A binder for this site on a Bacillaceae FAS1-like dehydratase domain-containing protein had to reconcile two kinds of chemistry. Aromatic and aliphatic side chains offered surface to bury, but they lay among histidines, acids and a lysine, which are costly to cover without supplying polar partners. All the structures and binding outcomes described here were computed predictions, and none was measured.

The target sequence was: MTQLLEGRRSEVVDITVTEQMVRDYLEVIGADMEQLHIPVTMPFIFWHKLETPWLHNAGTLVHGEQAFMTHVPLSIGSTYQCHVEVKRARTKGSMQFLEHVLEVKDGDQLMCESISTIIVIGGGSK

The starting nanobody, numbered sequentially like the target and not by an antibody scheme, was: QVQLVESVGGLVQPGDSLRLSCAASGPTFFIAAIAWFRQVPGKEREFVSHISFDGETNYADSVEGRFTISRDSAKRTVYLQMNTLAPEDTAAYYCAARLPGQRDYSDPSYYNSWGQGTLVTVSS

Predicted starting complex, target first:
Amino acid sequence: MTQLLEGRRSEVVDITVTEQMVRDYLEVIGADMEQLHIPVTMPFIFWHKLETPWLHNAGTLVHGEQAFMTHVPLSIGSTYQCHVEVKRARTKGSMQFLEHVLEVKDGDQLMCESISTIIVIGGGSK
Amino acid sequence: QVQLVESVGGLVQPGDSLRLSCAASGPTFFIAAIAWFRQVPGKEREFVSHISFDGETNYADSVEGRFTISRDSAKRTVYLQMNTLAPEDTAAYYCAARLPGQRDYSDPSYYNSWGQGTLVTVSS
């Protein structure tokens, strides 16, 4: 019986994009620090502040495809409403392919998205 | 997926210091929060320290004030500075990385990439 993971979503969390957060991220990716900017890939790290309990003890987790969509650029110092949802789930053999979409919003305005495919490989089965 | 390689540990005397390093490789945006765990034979892995992607740090009560976790992002390396070592700190030390979405940094079940481990022995 395939689990119904499609549609699972986190609570909404307010995340402030601080100057220090941007500096830390730019340092990690080896980018130029002379002009601070929010890289289009940065929303991925907001997931560290969210809970996705359906991945807890789910088996071996592999990060597959990753994409980013920017509709409106983020601003340093601003606070956004963030959550992550499983928009698509499919099963092939012992693998589940879970498309996680992290949405960054300002009120009703969708600012950007981080789209991560997480592959769950059966926990402890041959 | 991120790959982790610990430095060589060592044999030290009580009161000595030792610094461990954990070199990480993999997709840049996937450099996850890094933690150190330790394990004494016959016991479960024990949380030691954690550093989040944005630099926030956490410590087990047993090491707070003696151990310091830090990151050199240019080298993609996380360090564990261990000061005032005592025989009870003897263990295999592992660095580990987790996918985001889990706020409990102290539970080893949330970590999906592990280094090979390195032995630290504090003699008497």
């Amino acid at each position: 019986m395939t689990q119904l993971l499609e549609g699972r979503r986190s609570e909404v969390v307010d995340i402030t994009v601080t100057e220090q957060m941007v500096r830390d991220y730019l340092e990690v990716i080896g980018a130029d620090m002379e002009q601070l900017h929010i890289p289009v890939t940065m929303p991925f790290i907001f997931w560290h502040k969210l809970e996705t309990p359906w991945l807890h003890n789910a088996g071996t987790l592999v990060h597959g495809e990753q994409a980013f969509m920017t509709h409106v650029p983020l601003s340093i110092g601003s606070t956004y409403q963030c959550h992550v949802e499983v928009k698509r789930a499919r099963t092939k053999g012992s693998m589940q392919f879970l498309e996680h979409v992290l949405e960054v919003k300002d009120g009703d305005q969708l600012m950007c998205e981080s789209i991560s495919t997480i592959i769950v490989i059966g926990g402890g089965s041959k | 997926q991120v790959q982790l390689v610990e430095s060589v540990g060592g044999l030290v005397q009580p009161g000595d210091s030792l610094r461990l390093s954990c070199a990480a490789s993999g997709p840049t945006f996937f450099i996850a929060a890094i933690a150190w765990f330790r394990q004494v034979p016959g016991k479960e892995r024990e949380f030691v320290s954690h550093i989040s992607f944005d630099g926030e740090t956490n410590y087990a009560d047993s090491v707070e004030g003696r151990f310091t976790i830090s990151r050199d992002s240019a080298k993609r390396t996380v360090y564990l500075q261990m000061n005032t070592l005592a025989p009870e700190d003897t263990a295999a030390y592992y660095c580990a990385a987790r996918l985001p979405g889990q706020r409990d940094y102290s539970d080893p079940s949330y970590y999906n990439s592990w280094g090979q481990g390195t032995l630290v022995t504090v003699s008497s």

The first design combined Ala32Ser in CDR1 with Pro100Gly and Gly101Ser in CDR3. Ala32 had grazed target His48, Pro100 had packed on target Phe44, Trp47 and His48, and the Gly101 backbone had hydrogen-bonded to target Trp47 and Thr52. The design was predicted to bind worse than the start, which remained the running best. No reliable pose emerged. Removing the proline ring may have cost both packing and loop rigidity, although the three mutations could not be separated.

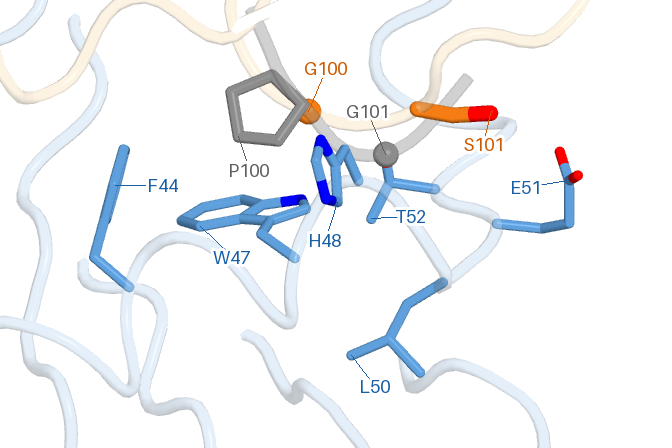
Gly101Ser and Pro100Gly near target Phe44, Trp47, His48 and Thr52, with old side chains gray, new ones orange and target residues blue. The close-ups each come from a single predicted structure, whose polar contacts are dashed; the description keeps to bonds found in a majority of the models.

Pro100Phe alone replaced the same ring beside target Phe44, Trp47 and His48. The modelled interface improved, and this became the running best. The pose shifted, with Phe100 lying against target Trp47, Leu55, Leu61 and Ile118, while binder Leu99 gave up the last two. The phenyl ring probably reached hydrophobic surface that proline was too short to cover.

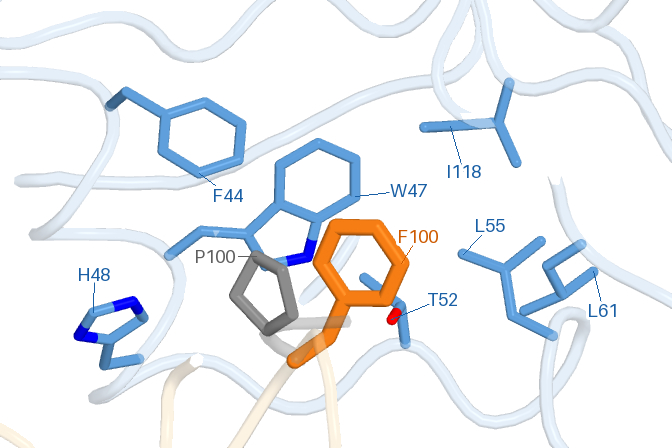
Pro100Phe among target Phe44, Trp47, Leu55, Leu61 and Ile118.

Ala32Glu, Phe100Trp and Tyr110Asn altered that hydrophobic contact, an alanine now resting on target His48, and a CDR3 tyrosine on target His56. Predicted binding was worse, and the mutations were dropped. The model found no convincing arrangement, so crowding by the indole, burial of the acid and loss of the tyrosine ring all remained possible causes.

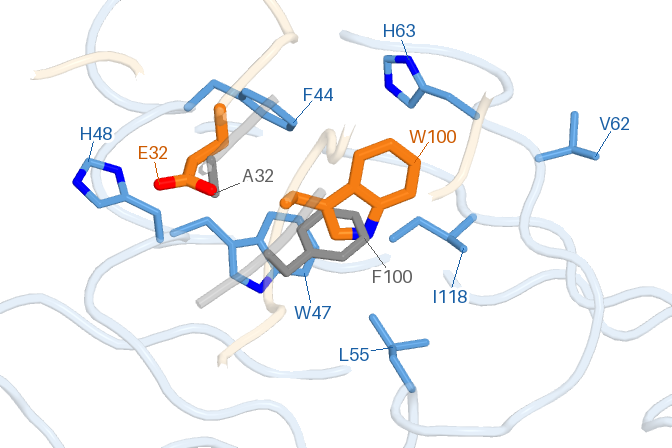
Phe100Trp and Ala32Glu with target Trp47, His48, Leu55 and Ile118.

Tyr110Arg by itself exchanged the ring on target His56 for a long, positive side chain. The modelled interface was essentially unchanged, and the tyrosine stayed. Arginine packed on and hydrogen-bonded to His56 and formed a salt bridge with target Glu51, but binder Ser109 lost its own bond to His56. Gains and losses apparently balanced.

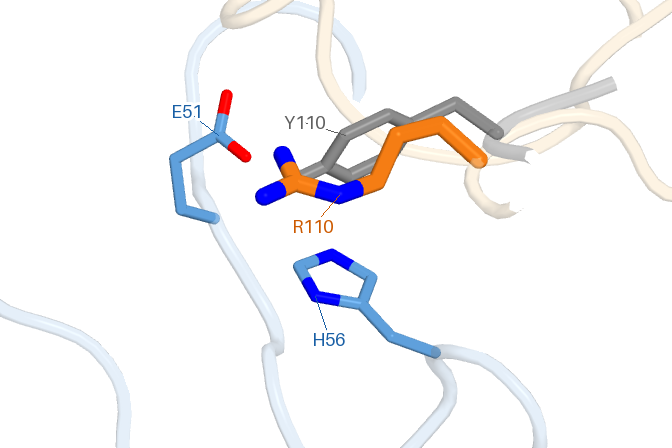
Tyr110Arg beside target Glu51 and His56.

Ala32Asn put an amide where a methyl group had touched target His48. This design was predicted to bind worse and was set aside. Asn32 still packed on the histidine, with no hydrogen bond, so it may have buried a polar group without recompense.

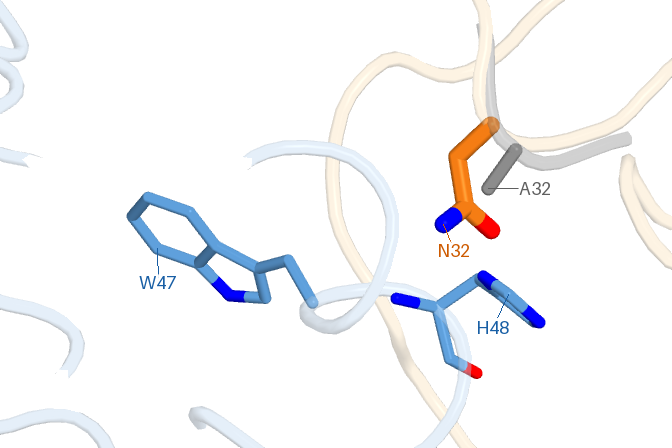
Ala32Asn next to target Trp47 and His48.

Ala32Asn and Tyr110Arg were then paired, changing the contacts with target His48 and His56 together. The modelled interface deteriorated relative to the running best, which stood. No dependable pose was obtained, and arginine evidently did not rescue the asparagine in this setting.

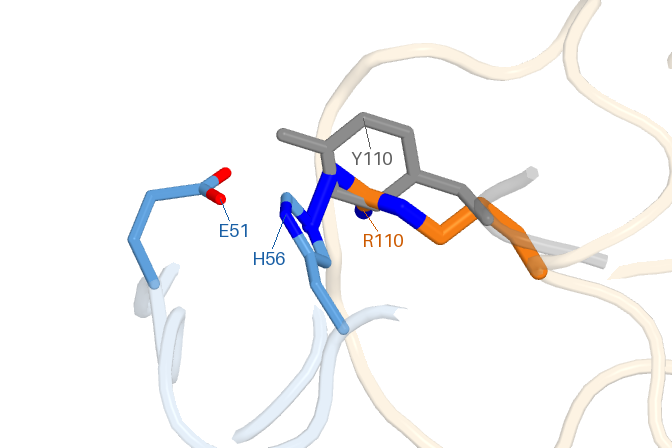
Tyr110Arg with target Glu51 and His56.

Phe30Glu and Gly101Ser replaced a CDR1 ring packed on target Phe44 and His63, and a glycine now only skirting target Trp47, His48, Leu50 and Glu51. Predicted binding was far worse, and neither was kept. There was no trustworthy pose to inspect. A carboxylate would be a poor partner for Phe44, and serine may also have restricted the loop.

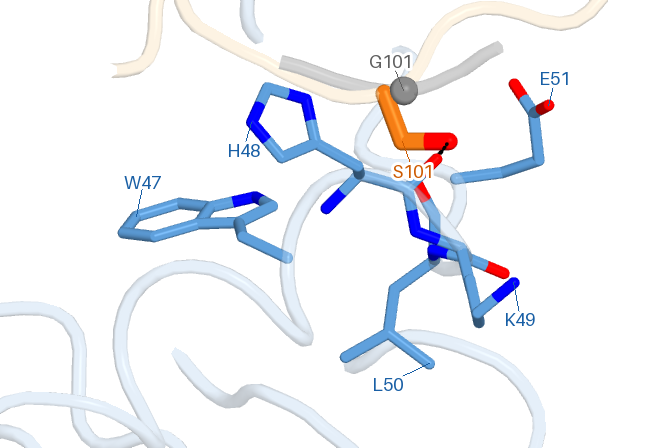
Gly101Ser near target Trp47, His48, Leu50 and Glu51.

Another design carried Glu56Ser in CDR2 with Leu99Tyr and Asn112Asp in CDR3. Binder Glu56 had no steady partner, while Leu99 brushed target His48 and Asn112 brushed target Leu61. The prediction scarcely moved, and the running best was retained. Tyr99 packed on Leu61, but Ser56 remained free and Asp112 marginal, as might be expected at the rim of an interface.

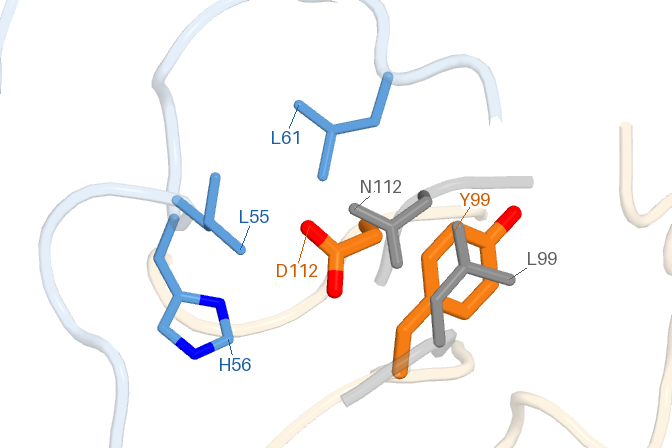
Leu99Tyr and Asn112Asp with target Leu55, His56 and Leu61.

Phe30Leu was combined with Leu99Tyr, changing the ring on target Phe44 and His63 and the leucine at the edge of target His48. The modelled interface improved greatly, giving a new running best. Leu30 kept both contacts, and Tyr99 only lightly touched target His48 and Leu61. Elsewhere, the binder's Phe29 backbone bonded to His48, framework Arg71 formed a salt bridge with target Asp24, and framework Arg76 bonded to the backbone of target Val28. The smaller leucine may have let the binder settle, though its share was not isolated from the tyrosine's.

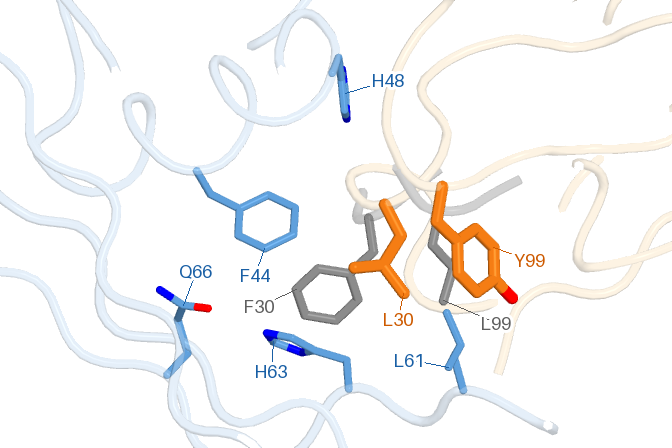
Phe30Leu and Leu99Tyr with target Phe44, His48, Leu61 and His63.

Asn112Thr changed a residue that had only glancing contact with target Leu61. The design was predicted to bind far worse and was discarded. Thr112 was just as peripheral, so its contacts did not explain the result. The backbones of binder Phe29 and Gly101 both lost hydrogen bonds to target His48, suggesting an indirect effect of the branched residue on the loops.

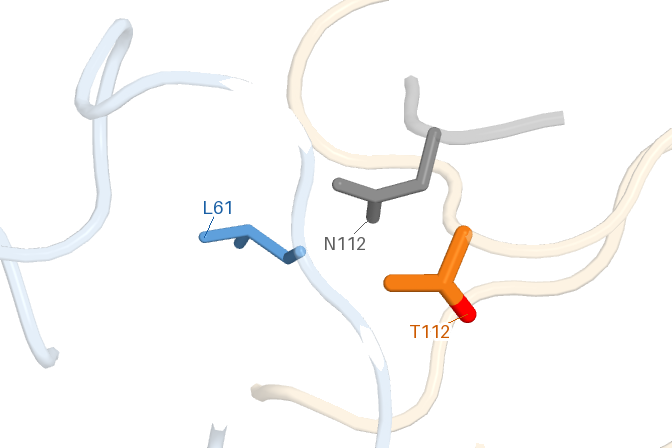
Asn112Thr beside target Leu61.

Ala32Asn was tried on this running best, where the alanine still packed on target His48. The modelled interface deteriorated sharply, so alanine remained. Asn32 did hydrogen-bond to the histidine, but binder Phe29 lost both its backbone bond to His48 and its packing on target His63. The new bond seemed to come at the expense of a better arrangement.

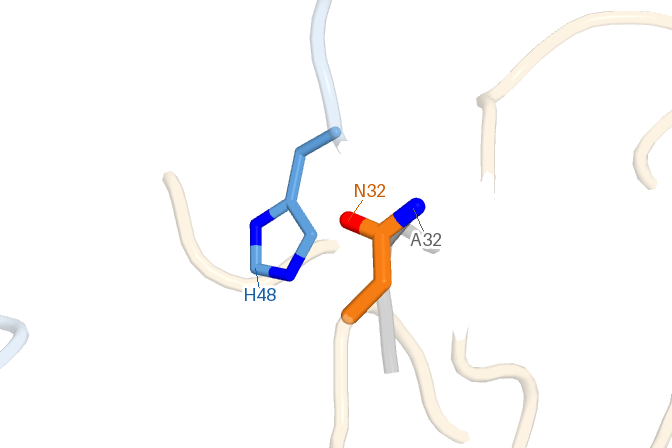
Ala32Asn against target His48.

Ala32Asn and Tyr110Arg next accompanied Arg98Leu in CDR3. Ala32 and Tyr110 had rested on target His48 and His56, respectively, and Arg98 had barely reached target Glu51. This design was predicted to bind better, and all three mutations entered the running best. Asn32 bonded to the His48 backbone, Arg110 bonded to and packed on His56, and binder Phe100 moved from target Leu61 to Phe44. Leu98 had no steady target contact. Removing Arg98 may have reshaped CDR3 enough to accommodate the other two, but that mutation was never tested alone.

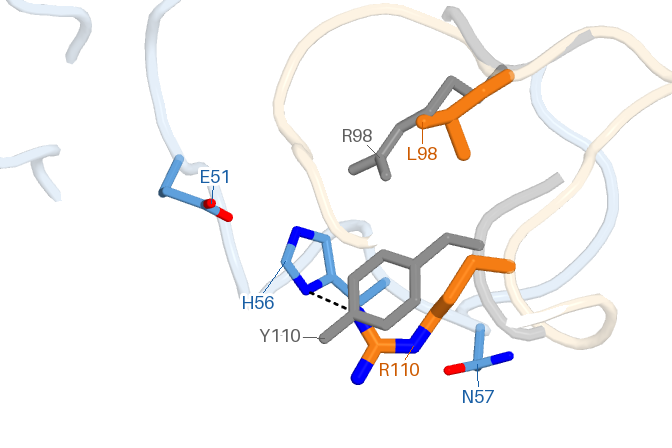
Tyr110Arg and Arg98Leu with target Glu51, His56 and Asn57.

Phe53Tyr and Gly101Arg altered a CDR2 ring set against target Met21, Ile45, His48 and Lys49, and a glycine whose backbone bonded to target Trp47, Thr52 and His56. Predicted binding fell steeply, and both were rejected. Tyr53 retained only His48. Arg101 gained a salt bridge with target Glu51 but lost the bonds to Trp47 and Thr52, and binder Asp54 parted from Lys49. The added charge pair apparently could not replace the close fit.

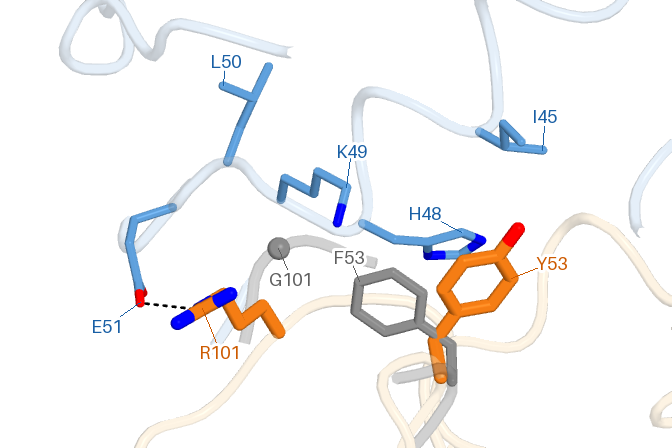
Gly101Arg and Phe53Tyr with target Ile45, His48, Lys49 and Glu51, the old binder laid onto the new pose.

Phe53Leu and Arg110Lys changed the same CDR2 ring and the arginine bonded to target His56. The modelled interface deteriorated severely, leaving the running best in place. Leu53 reached only target Ile45, Lys110 hardly touched His56, and binder Leu30 came away from target Phe44 and His63. Although chemically conservative, both replacements lacked the flat faces that had probably supported packing.

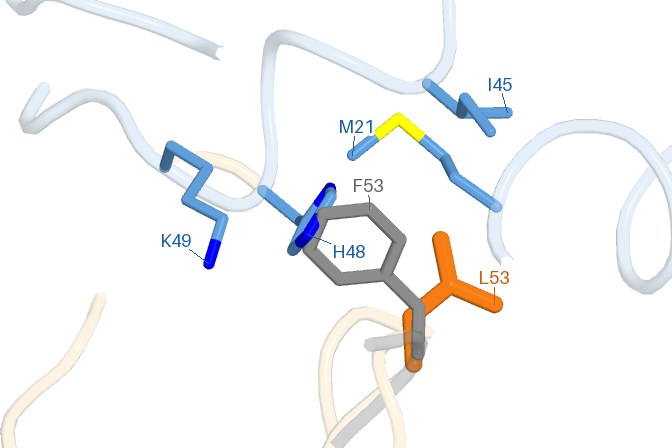
Phe53Leu with target Met21, Ile45, His48 and Lys49.

Phe29Tyr, Tyr99Phe and Arg103Leu came together. Phe29 had packed on target Phe44 and His63, and Tyr99 had grazed target Leu61. Arg103 in CDR3 had lain along target Lys49 and Glu51 while bonding to the His48 backbone. The design was predicted to bind far worse and was not pursued. In a shifted pose, Tyr29 moved to target Tyr25, Thr41 and Phe68, Phe99 took over Phe44 and His63, and Leu103 met target Leu55 and His56. This new packing seemingly failed to compensate for lost hydrogen bonds to His48.

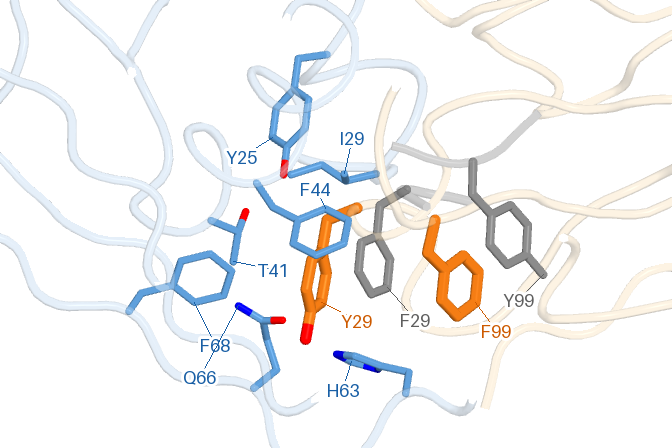
Phe29Tyr and Tyr99Phe with target Tyr25, Thr41, Phe44, His63 and Phe68.

Asn32Pro, Gly101Ser and Arg110Tyr replaced the amide bonded to target His48, the glycine bonded to target Trp47, Thr52 and His56, and the arginine on His56. The modelled interface was much poorer, and the running best held. The pose shifted, Pro32 and Ser101 made only faint contact, and Tyr110 packed on His56 without a hydrogen bond. The loss of polar anchoring at all three positions was a plausible cause.

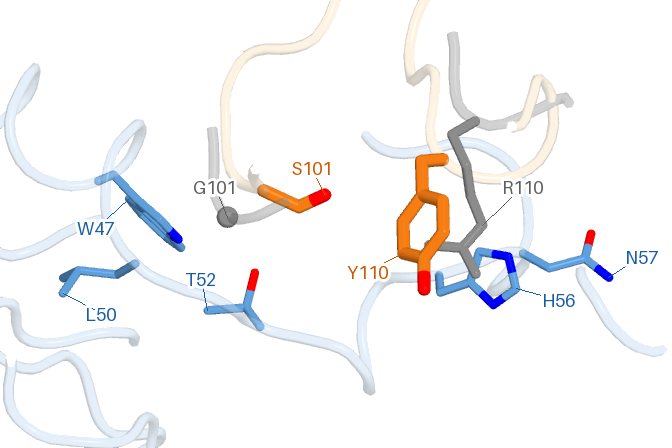
Gly101Ser and Arg110Tyr with target Trp47, Leu50, Thr52 and His56.

Phe29Gly, Phe53Thr and Arg103Asp removed the rings on target Phe44 and Ile45 and reversed the charge beside target Lys49 and Glu51. Predicted binding was far worse, and the mutations were abandoned. No credible pose formed, perhaps because so much hydrophobic surface disappeared at once.

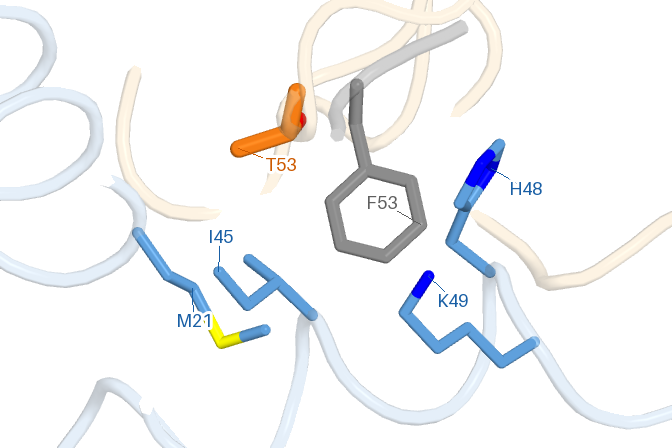
Phe53Thr with target Met21, Ile45, His48 and Lys49.

The best design overall carried Phe30Leu, Ala32Asn, Arg98Leu, Leu99Tyr, Pro100Phe and Tyr110Arg. It had a confidently modelled interface and was predicted to bind far better than the start.

Its sequence was: QVQLVESVGGLVQPGDSLRLSCAASGPTFLINAIAWFRQVPGKEREFVSHISFDGETNYADSVEGRFTISRDSAKRTVYLQMNTLAPEDTAAYYCAALYFGQRDYSDPSRYNSWGQGTLVTVSS

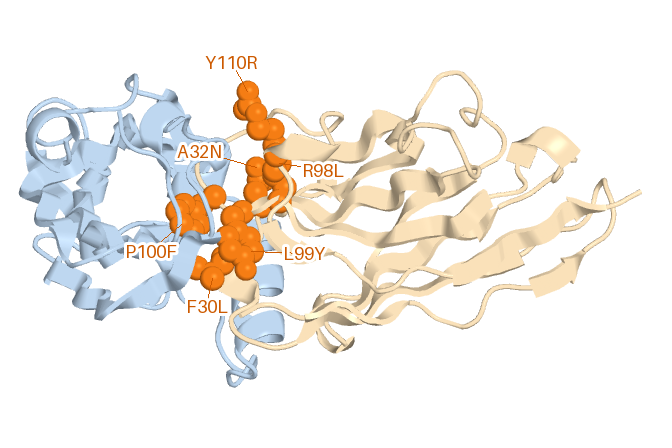
The whole final complex, with the target pale blue, the binder pale orange and side chains that differ from the start as orange spheres.

The predictions favored hydrophobic side chains at the core: binder Phe100 against target Phe44, Trp47, Leu55 and Ile118, Phe29 and Leu30 against target Phe44 and His63, and Phe53 across target Met21, Ile45, His48 and Lys49. Around these, they favored hydrogen bonds to target His48 from the CDR1 backbone and Arg103, and glycine at binder position 101, whose backbone met target Trp47, Thr52 and His56. At the edges, binder Asp54 paired with target Lys49 and Arg71 with target Asp24, while target His56 accepted either tyrosine or arginine from position 110.

The predictions disfavored designs that put acids at binder positions 30 or 32 or replaced Phe29, Phe53 or Gly101, although those mutations always came with others. Thr112 was unfavorable by itself, and Asn32 appeared in an improved design only alongside Leu98 and Arg110. An extra hydrogen bond or salt bridge was a poor trade when it disturbed the existing fit around target His48.